# Nanobody replacements against a Clostridium HTH domain protein

A histidine sits on a helix in the target site, with a tryptophan one turn before it and a methionine one turn after. The target is an HTH domain-containing protein from Clostridium, possibly a single domain of it, and the binder is a nanobody. All structures here are computer models, and every effect on binding is predicted from them rather than measured.

Target: MVSTNLHYADDILRENIQGLAKNYKIELNTLSKMLGVNYIWLKDFMDKKVHLNIHFFNRMHLGENYKSTDDSANAPNALWFSHVISMLYDGIDTISEDSRVKAIIDGLTMNYAMSYESIALYSSLSLNDVESFMTDTNSISFEKKYKLAVATLFLHYLLKKEPNYDFTKAEGND

Starting nanobody: EVQLVESGGGLVQAGGSLRLSCVASGISFSYFTRAWYRQPPGNERDWVATIFPKKSIYADSVKGRFTVSRDNAKNTLYLQMNSLEPEDTATYYCWDFLFDIWGQGTLVTVSS

Predicted complex (target, then binder):
């Protein structure tokens, strides 16, 4: 019998999900819609009727953005699911606002080869403002940070692509 | 240039300890989700541990022996490996969830 012994990780996620309802008013049906996770599976997970599949922690199962990668089940990818739940519950209190903006900027440069000069133009800021922010986020005013955050959020929203990890090379299963 | 660089691997006797480091450069997201994986000789890459903003999870084979942690000032991820066994022999890789990037790996050999 193959062991599926990530039960302590399941309980951590169940506690976080209960906390989303209590602390952020995200009830289970809303969470299902936010994540695109099947509601029945999610309810069964909370009722301890189903568990995370350890094979999905071998990152290679991040197919159709938490859409069913299992023909017979509505289970999300466990790594993705664990990531998103942990970020929703703990991320906002752990990752500073400035770090979140830096992450968007890094994403724009890494994923789209967008220059700091282009980002500055979209933000109505100078190139030096963007460069200074990336070196020391406290080197520019809050007004400039707001402009940068709004412009980079706009670009992120407009350009974002769903993750597409290569499952054929890592998993060995089709 | 964005890179993850692992270090701290080497030869160690069974029962010994090692601390691996993974230094990130060109990105600043030490608080985001990262993981350790390992590839035993002749085998596929296996998950070891994942660190989230405030919590960590471990594969059953290493739970209680390995601890993942981070130092955000140094943009560095750590893997403390205690009570090492010959089965822990592998190349260890760090991985960043946000950008799906890997380090080049560091070899750990545990002799019996």
């Amino acid at each position: 019998m193959v062991s599926t012994n990530l039960h302590y990780a399941d309980d951590i996620l169940r506690e976080n999900i209960q906390g989303l309802a209590k602390n952020y008013k995200i009830e289970l049906n809303t969470l299902s819609k936010m994540l695109g996770v099947n509601y029945i599976w999610l309810k069964d997970f909370m009722d301890k009727k189903v568990h995370l599949n350890i094979h999905f922690f071998n990152r290679m199962h991040l197919g159709e953005n938490y859409k069913s990668t299992d023909d017979s089940a509505n289970a999300p990818n466990a790594l993705w699911f664990s990531h998103v739940i942990s970020m929703l519950y703990d991320g906002i209190d752990t990752i500073s606002e400035d770090s979140r903006v830096k992450a968007i900027i890094d994403g724009l440069t890494m994923n789209y080869a967008m220059s700091y000069e282009s980002i500055a133009l979209y933000s109505s800021l100078s190139l030096n403002d963007v460069e200074s922010f990336m070196t020391d986020t406290n080197s520019i005013s809050f007004e400039k940070k707001y402009k940068l955050a709004v412009a980079t959020l706009f670009l992120h929203y407009l350009l974002k692509k769903e993750p597409n990890y290569d499952f054929t090379k890592a998993e060995g299963n089709d | 240039e964005v890179q993850l660089v692992e270090s701290g691997g080497g030869l160690v006797q069974a029962g010994g300890s090692l601390r691996l480091s993974c230094v990130a450069s060109g990105i600043s997201f030490s608080y985001f989700t990262r993981a350790w994986y390992r590839q035993p000789p002749g085998n596929e890459r296996d998950w070891v541990a994942t660190i989230f903003p405030k919590k960590s999870i471990y594969a059953d084979s290493v739970k209680g022996r390995f601890t993942v942690s981070r130092d955000n000032a140094k943009n560095t991820l750590y893997l403390q490996m205690n009570s090492l066994e010959p089965e822990d022999t592998a190349t260890y890789y760090c991985w960043d969830f946000l950008f799906d990037i890997w380090g080049q790996g560091t070899l750990v050999t545990v002799s019996s």

Numbering runs sequentially along each chain, not by an antibody scheme. Each candidate is built on and compared with the incumbent, the best design so far, initially the starting nanobody. Replacements are always in the binder.

## Y31K/F32Y/D100N

Predicted affinity falls with Y31K/F32Y/D100N. In CDR1, K31 lies against target T94, where tyrosine met I95. Y32 keeps the phenylalanine's contacts with target M87, I95 and A103, and CDR3 position 100 has no steady partner either way. These small shifts do not explain the decline, and the starting design stays.

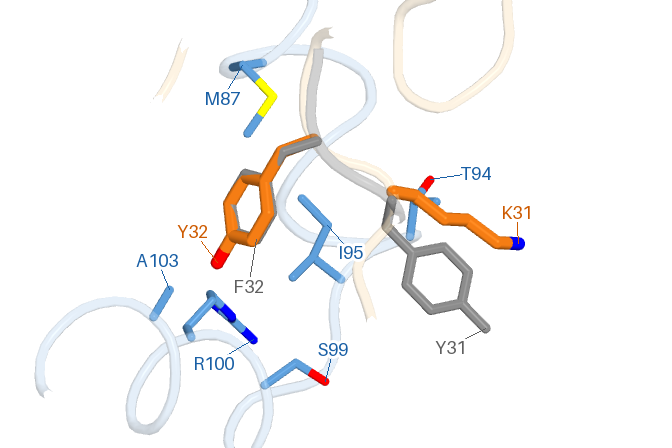
F32Y and Y31K near target M87, T94, I95 and A103, with old side chains gray, new ones orange and target residues blue. Here and below, any dashes link polar atoms that lie close in one sampled model; a bond that most other predictions lack is treated as absent in the text.

## F29L/I57P

F29L/I57P is predicted to be severely damaging and is dropped. In CDR1, leucine loses the ring's packing on target K102, A103 and D106. In CDR2, P57 trades target F57 for I12, while the binder loses K55's salt bridge to target D90 and Y58's backbone hydrogen bond to target Y8. Proline's rigid backbone may distort this stretch.

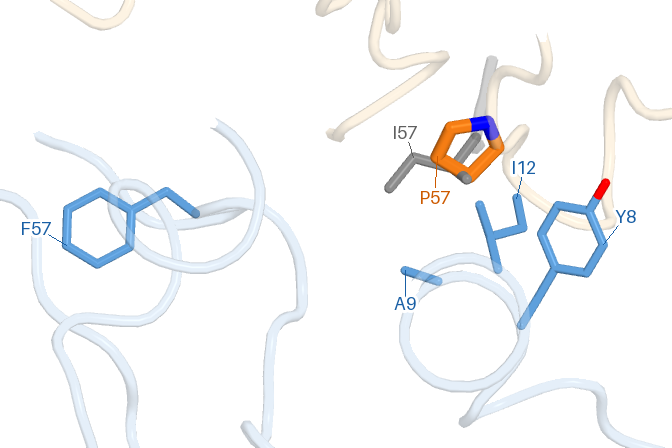
I57P with target Y8, A9, I12 and F57.

## F52L/W95F

The F52L/W95F candidate is predicted to bind more weakly and is set aside. CDR2's F52 spans target S82, H83 and S86, whereas leucine reaches only S86. In CDR3, F95 gives up the tryptophan's contact with target L79. Both smaller side chains probably leave this helix less well covered.

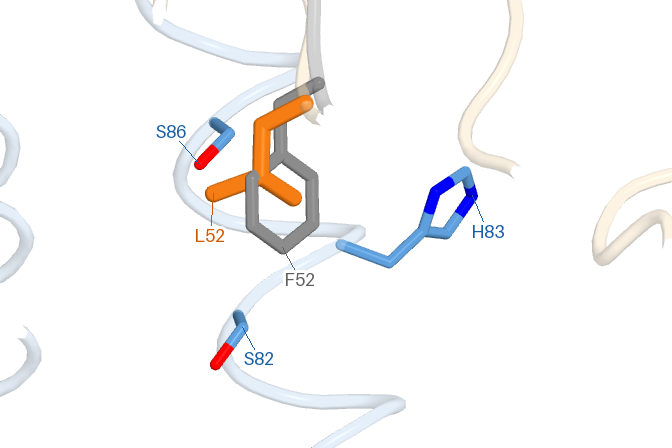
F52L with target S82, H83 and S86.

## S56I/Y58W/F97L

With S56I/Y58W/F97L, predicted affinity falls, so the incumbent stands. CDR2 position 56 only grazes target Y8 before and after, but W58 loses the backbone hydrogen bond to it. In CDR3, L97 keeps target L79 and H83 yet misses W80, suggesting that an aromatic ring fills this spot better.

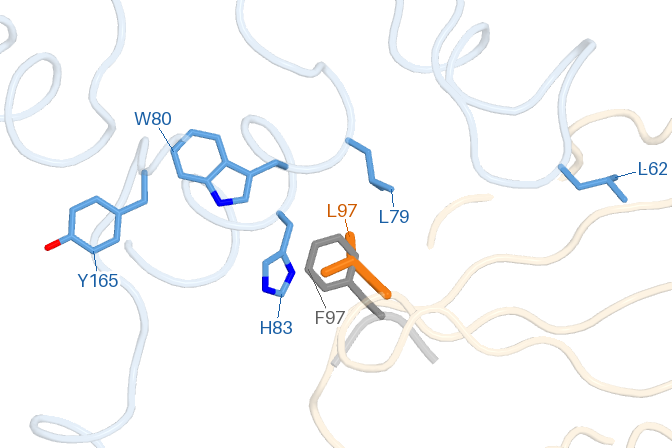
F97L with target L79, W80 and H83.

## T33V/L98Y/D100E

A large fall in predicted affinity follows T33V/L98Y/D100E, and none is kept. Valine resembles CDR1's T33 in shape but lacks the hydroxyl that bonds to target H83. In CDR3, previously unengaged positions reach the target, Y98 at A103 and E100 faintly at F167. The binder shifts, pulling its F52 off target H83 and its W95 off target L79. Either the missing hydroxyl or the added bulk could be responsible.

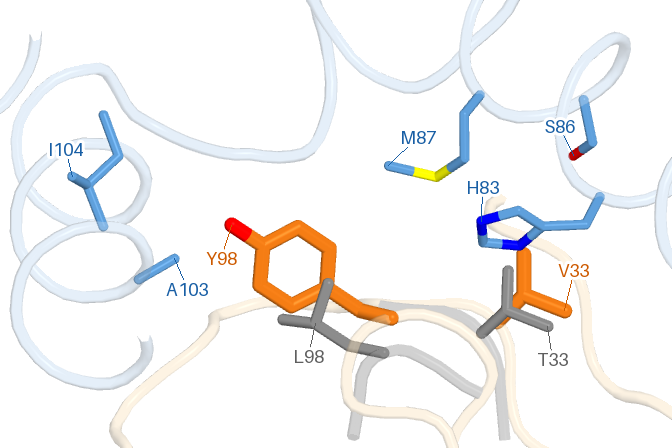
T33V and L98Y with target H83, M87 and A103.

## G26I/D100L

G26I/D100L is predicted to be damaging. Both add hydrophobic contact: I26 in CDR1 with target D106 and M110, and L100 in CDR3 with target P163 and Y165. However, the binder moves, its F99 leaves target D106, and its K55 swaps target D90 for E15. The new packing apparently fails to repay the rearrangement, and the pair is discarded.

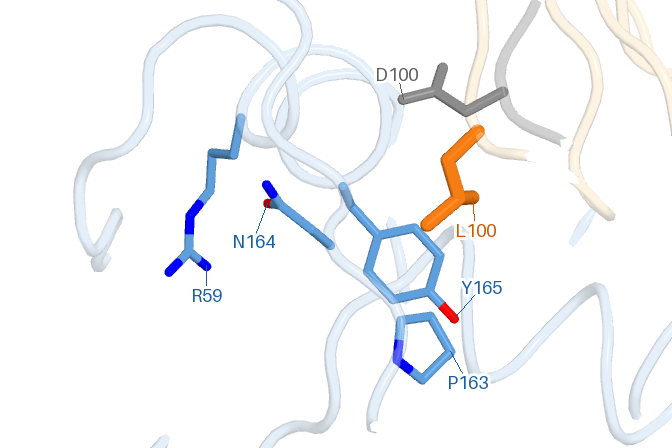
D100L with target R59, P163 and Y165.

## K54L/Y58F

Weaker binding is predicted for K54L/Y58F, leaving the incumbent in place. In CDR2, L54 adds target T94 but sets a nonpolar side chain against acidic D90, where lysine offered an opposite charge. F58 loses the backbone hydrogen bond to target Y8, and binder I57 and K63 also leave that ring. Either change could be costly.

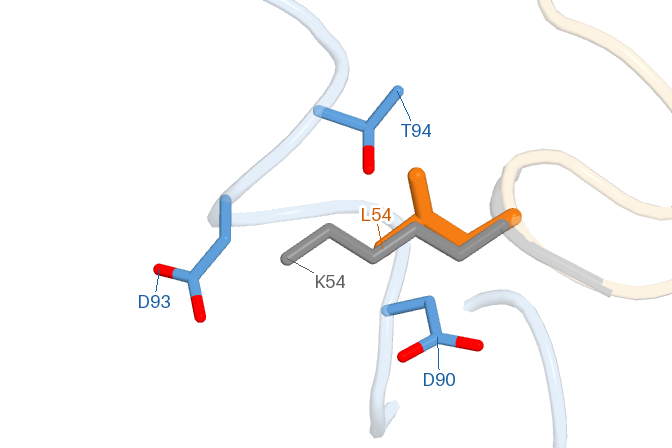
K54L with target D90, D93 and T94.

## G26D/K55S/F99Y

G26D/K55S/F99Y is predicted to be tolerated, with essentially no change, and is not adopted. CDR1 position 26 still only brushes target D106. In CDR2, S55 gives up lysine's hydrogen bond to target N16 and salt bridge to D90. In CDR3, Y99 retains target M110 but not D106 or G107. The lysine's polar bonds may be worth little, perhaps because water competes for them.

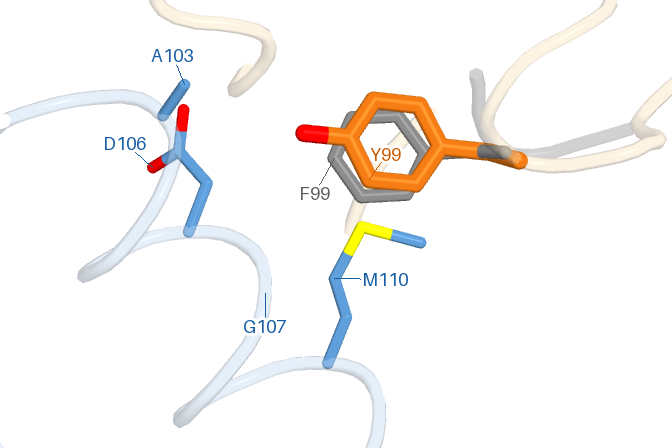
F99Y with target D106, G107 and M110.

## F52T/Y58V/W95V

Predicted affinity falls steeply for F52T/Y58V/W95V, which is rejected. The models settle on no reliable binding arrangement, so the new contacts are unknown. Short, branched side chains replace aromatics in CDR2 and CDR3 that engaged target S82, H83, S86, Y8 and L79, plausibly removing too much surface at once.

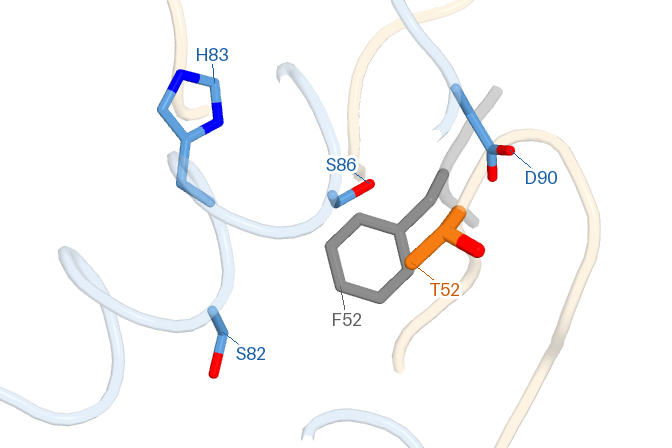
F52T with target S82, H83 and S86.

## S30G/Y31G/K55F

Predicted affinity rises with S30G/Y31G/K55F, and this candidate becomes the incumbent. In CDR2, F55 exchanges lysine's polar bonds for packing on target I12 and S86, a plausible fit for a nonpolar ring. The CDR1 glycines only skim target I95, where Y31 had packed, but may let the loop relax. Binder D100 also gains a salt bridge to target R59. The three contributions cannot be separated.

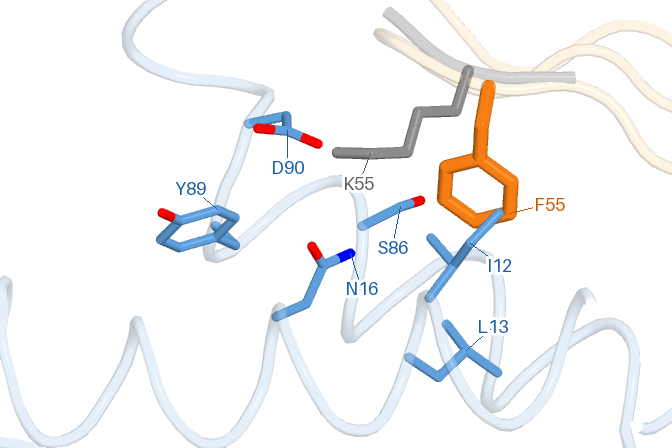
K55F with target I12, N16, S86 and D90.

## I27S/F52S

I27S/F52S is predicted to bind far more weakly and is not retained. In CDR1, S27 replaces packing on target D106 with hydrogen bonds to D106 and the K102 backbone. In CDR2, S52 loses all steady contact with target S82, H83 and S86, and the binder shifts. As with leucine and threonine, shrinking position 52 accompanies a decline, suggesting that the ring matters more than the added bonds.

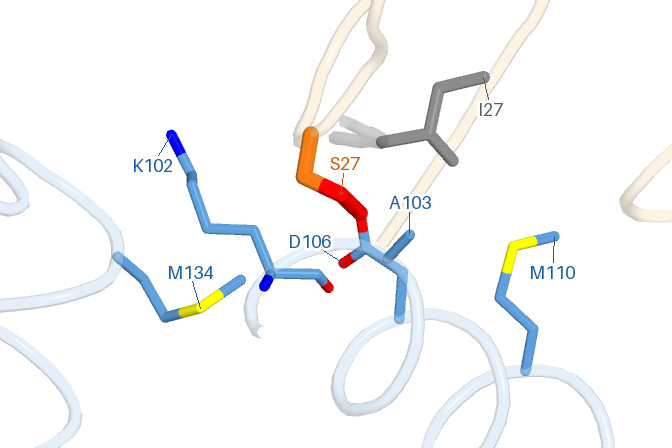
I27S with target K102, A103 and D106.

## F29Q/F32Y/F97W

The F29Q/F32Y/F97W combination is predicted to be advantageous and is carried forward. In CDR3, W97 keeps target L79, W80 and H83, reaches F167, and hydrogen-bonds to H83, which phenylalanine cannot do. In CDR1, F29 has by now lost steady contact, and Q29 just brushes target I95. Y32 holds target M87 and I95 but loses A103. The indole is the likeliest contributor, though it is not isolated.

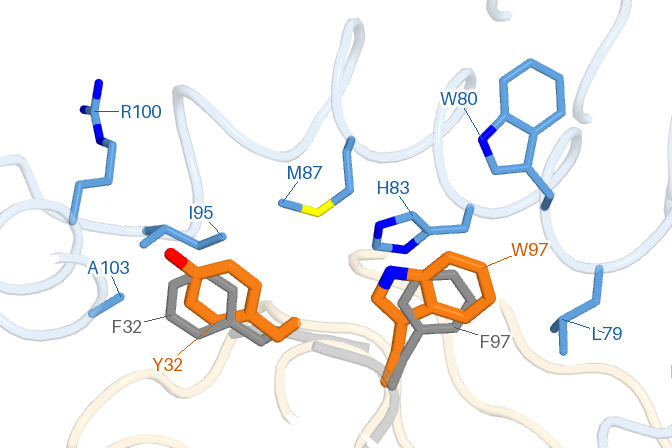
F97W and F32Y with target L79, W80, H83, M87 and I95.

## S28A/S56T

Tighter binding is predicted for S28A/S56T, making it the new incumbent. CDR1's A28 packs on target S99, K102 and A103, where serine made only glancing contact. Hydrogen bonds appear nearby, from the binder's Q29 backbone and Y32 to target S99, and between the backbones of binder G31 and target T94. CDR2's T56 remains marginal at target Y8, so a closer seating of CDR1 is the likelier explanation.

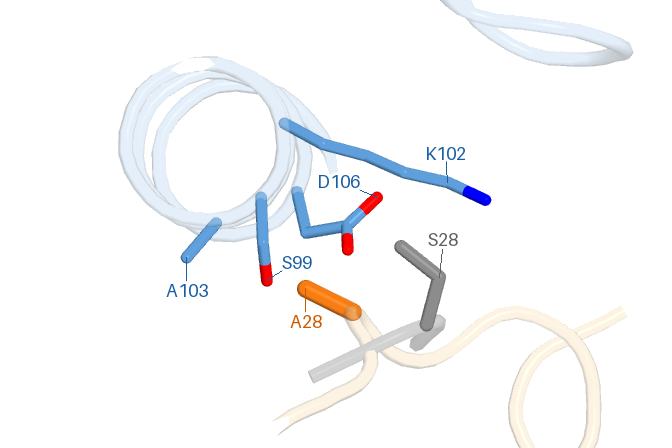
S28A with target S99, K102 and A103.

## A28Q/Y32D/Y58W

Predicted affinity falls sharply with A28Q/Y32D/Y58W, and the incumbent holds. Q28 retains only target K102. D32 loses tyrosine's bonds to target S99 and puts a charge near nonpolar M87 and I95, which it scarcely reaches. The backbone bonds of binder Q29 and G31 vanish too, suggesting that CDR1 is unseated. In CDR2, W58 meets target N5 but again loses the bond to Y8.

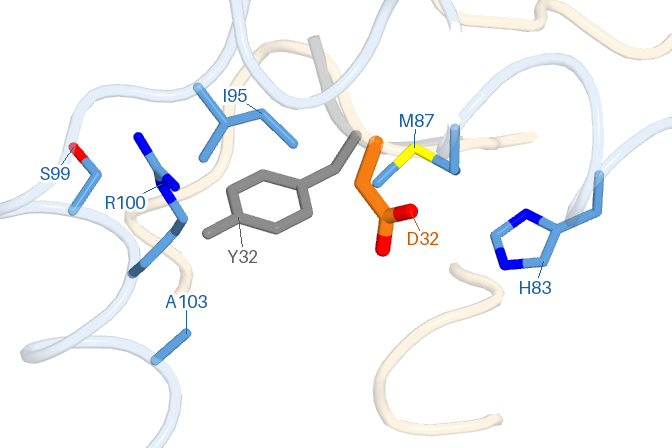
Y32D with target M87, I95, S99 and A103.

## Q29F/W97F

Restoring two original residues, Q29F/W97F is predicted to be damaging and is dropped. F29 has no steady partner, whereas Q29 bonded through its backbone to target S99. F97 loses target F167 and the hydrogen bond to H83. Binder G31's bond to target T94 and K54's salt bridge to target D90 also go. This supports the glutamine and tryptophan as a pair, without separating them.

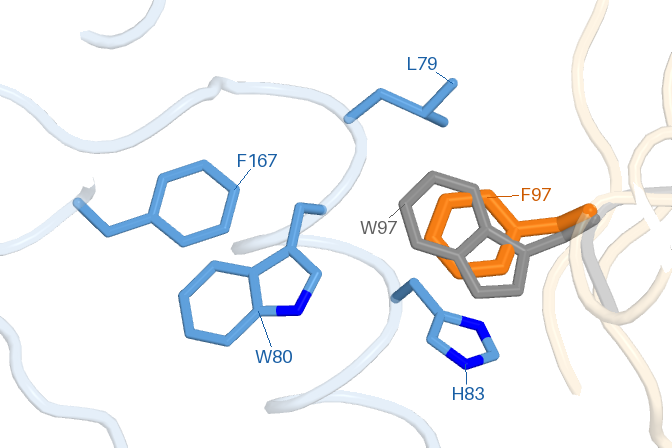
W97F with target L79, W80, H83 and F167.

## What the target wants

The best design carries S28A/F29Q/S30G/Y31G/F32Y/K55F/S56T/F97W. It is predicted to bind much more tightly than the start, with a confidently modelled interface.

Final nanobody: EVQLVESGGGLVQAGGSLRLSCVASGIAQGGYTRAWYRQPPGNERDWVATIFPKFTIYADSVKGRFTVSRDNAKNTLYLQMNSLEPEDTATYYCWDWLFDIWGQGTLVTVSS

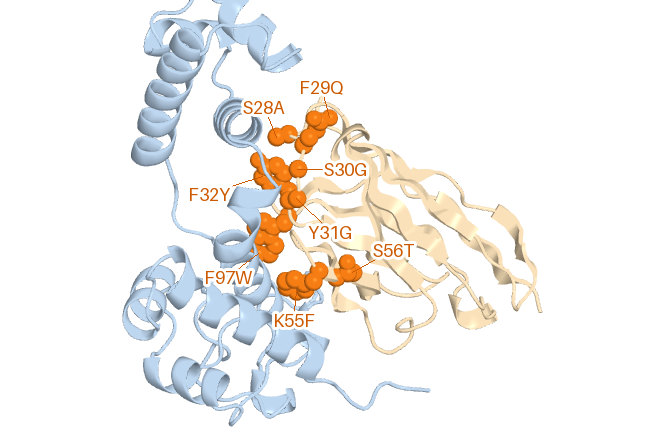
The whole final complex, with the target pale blue, the binder pale orange and side chains that differ from the start as orange spheres.

The predictions favor aromatic cover around target H83: binder F52 along the helix, W95 on target L79, and W97 against target W80 and F167. Binder T33 and W97 both hydrogen-bond to the histidine.

In CDR1, they favor small residues at 28, 30 and 31, glutamine at 29, and tyrosine at 32, packing on target M87 and I95 and bonding to S99. In CDR2, they favor nonpolar F55 on target I12, positive K54 beside target D90, and I57 and Y58 at target Y8. Binder F99 covers target M110, and acidic D100 pairs with target R59.

Because replacements come in groups, single-position preferences remain inferences. The predictions argue against shrinking binder positions 52, 95 or 97, removing the hydroxyl at 33, placing aspartate at 32 or proline at 57, replacing Y58, and adding peripheral contacts that displace the central ones.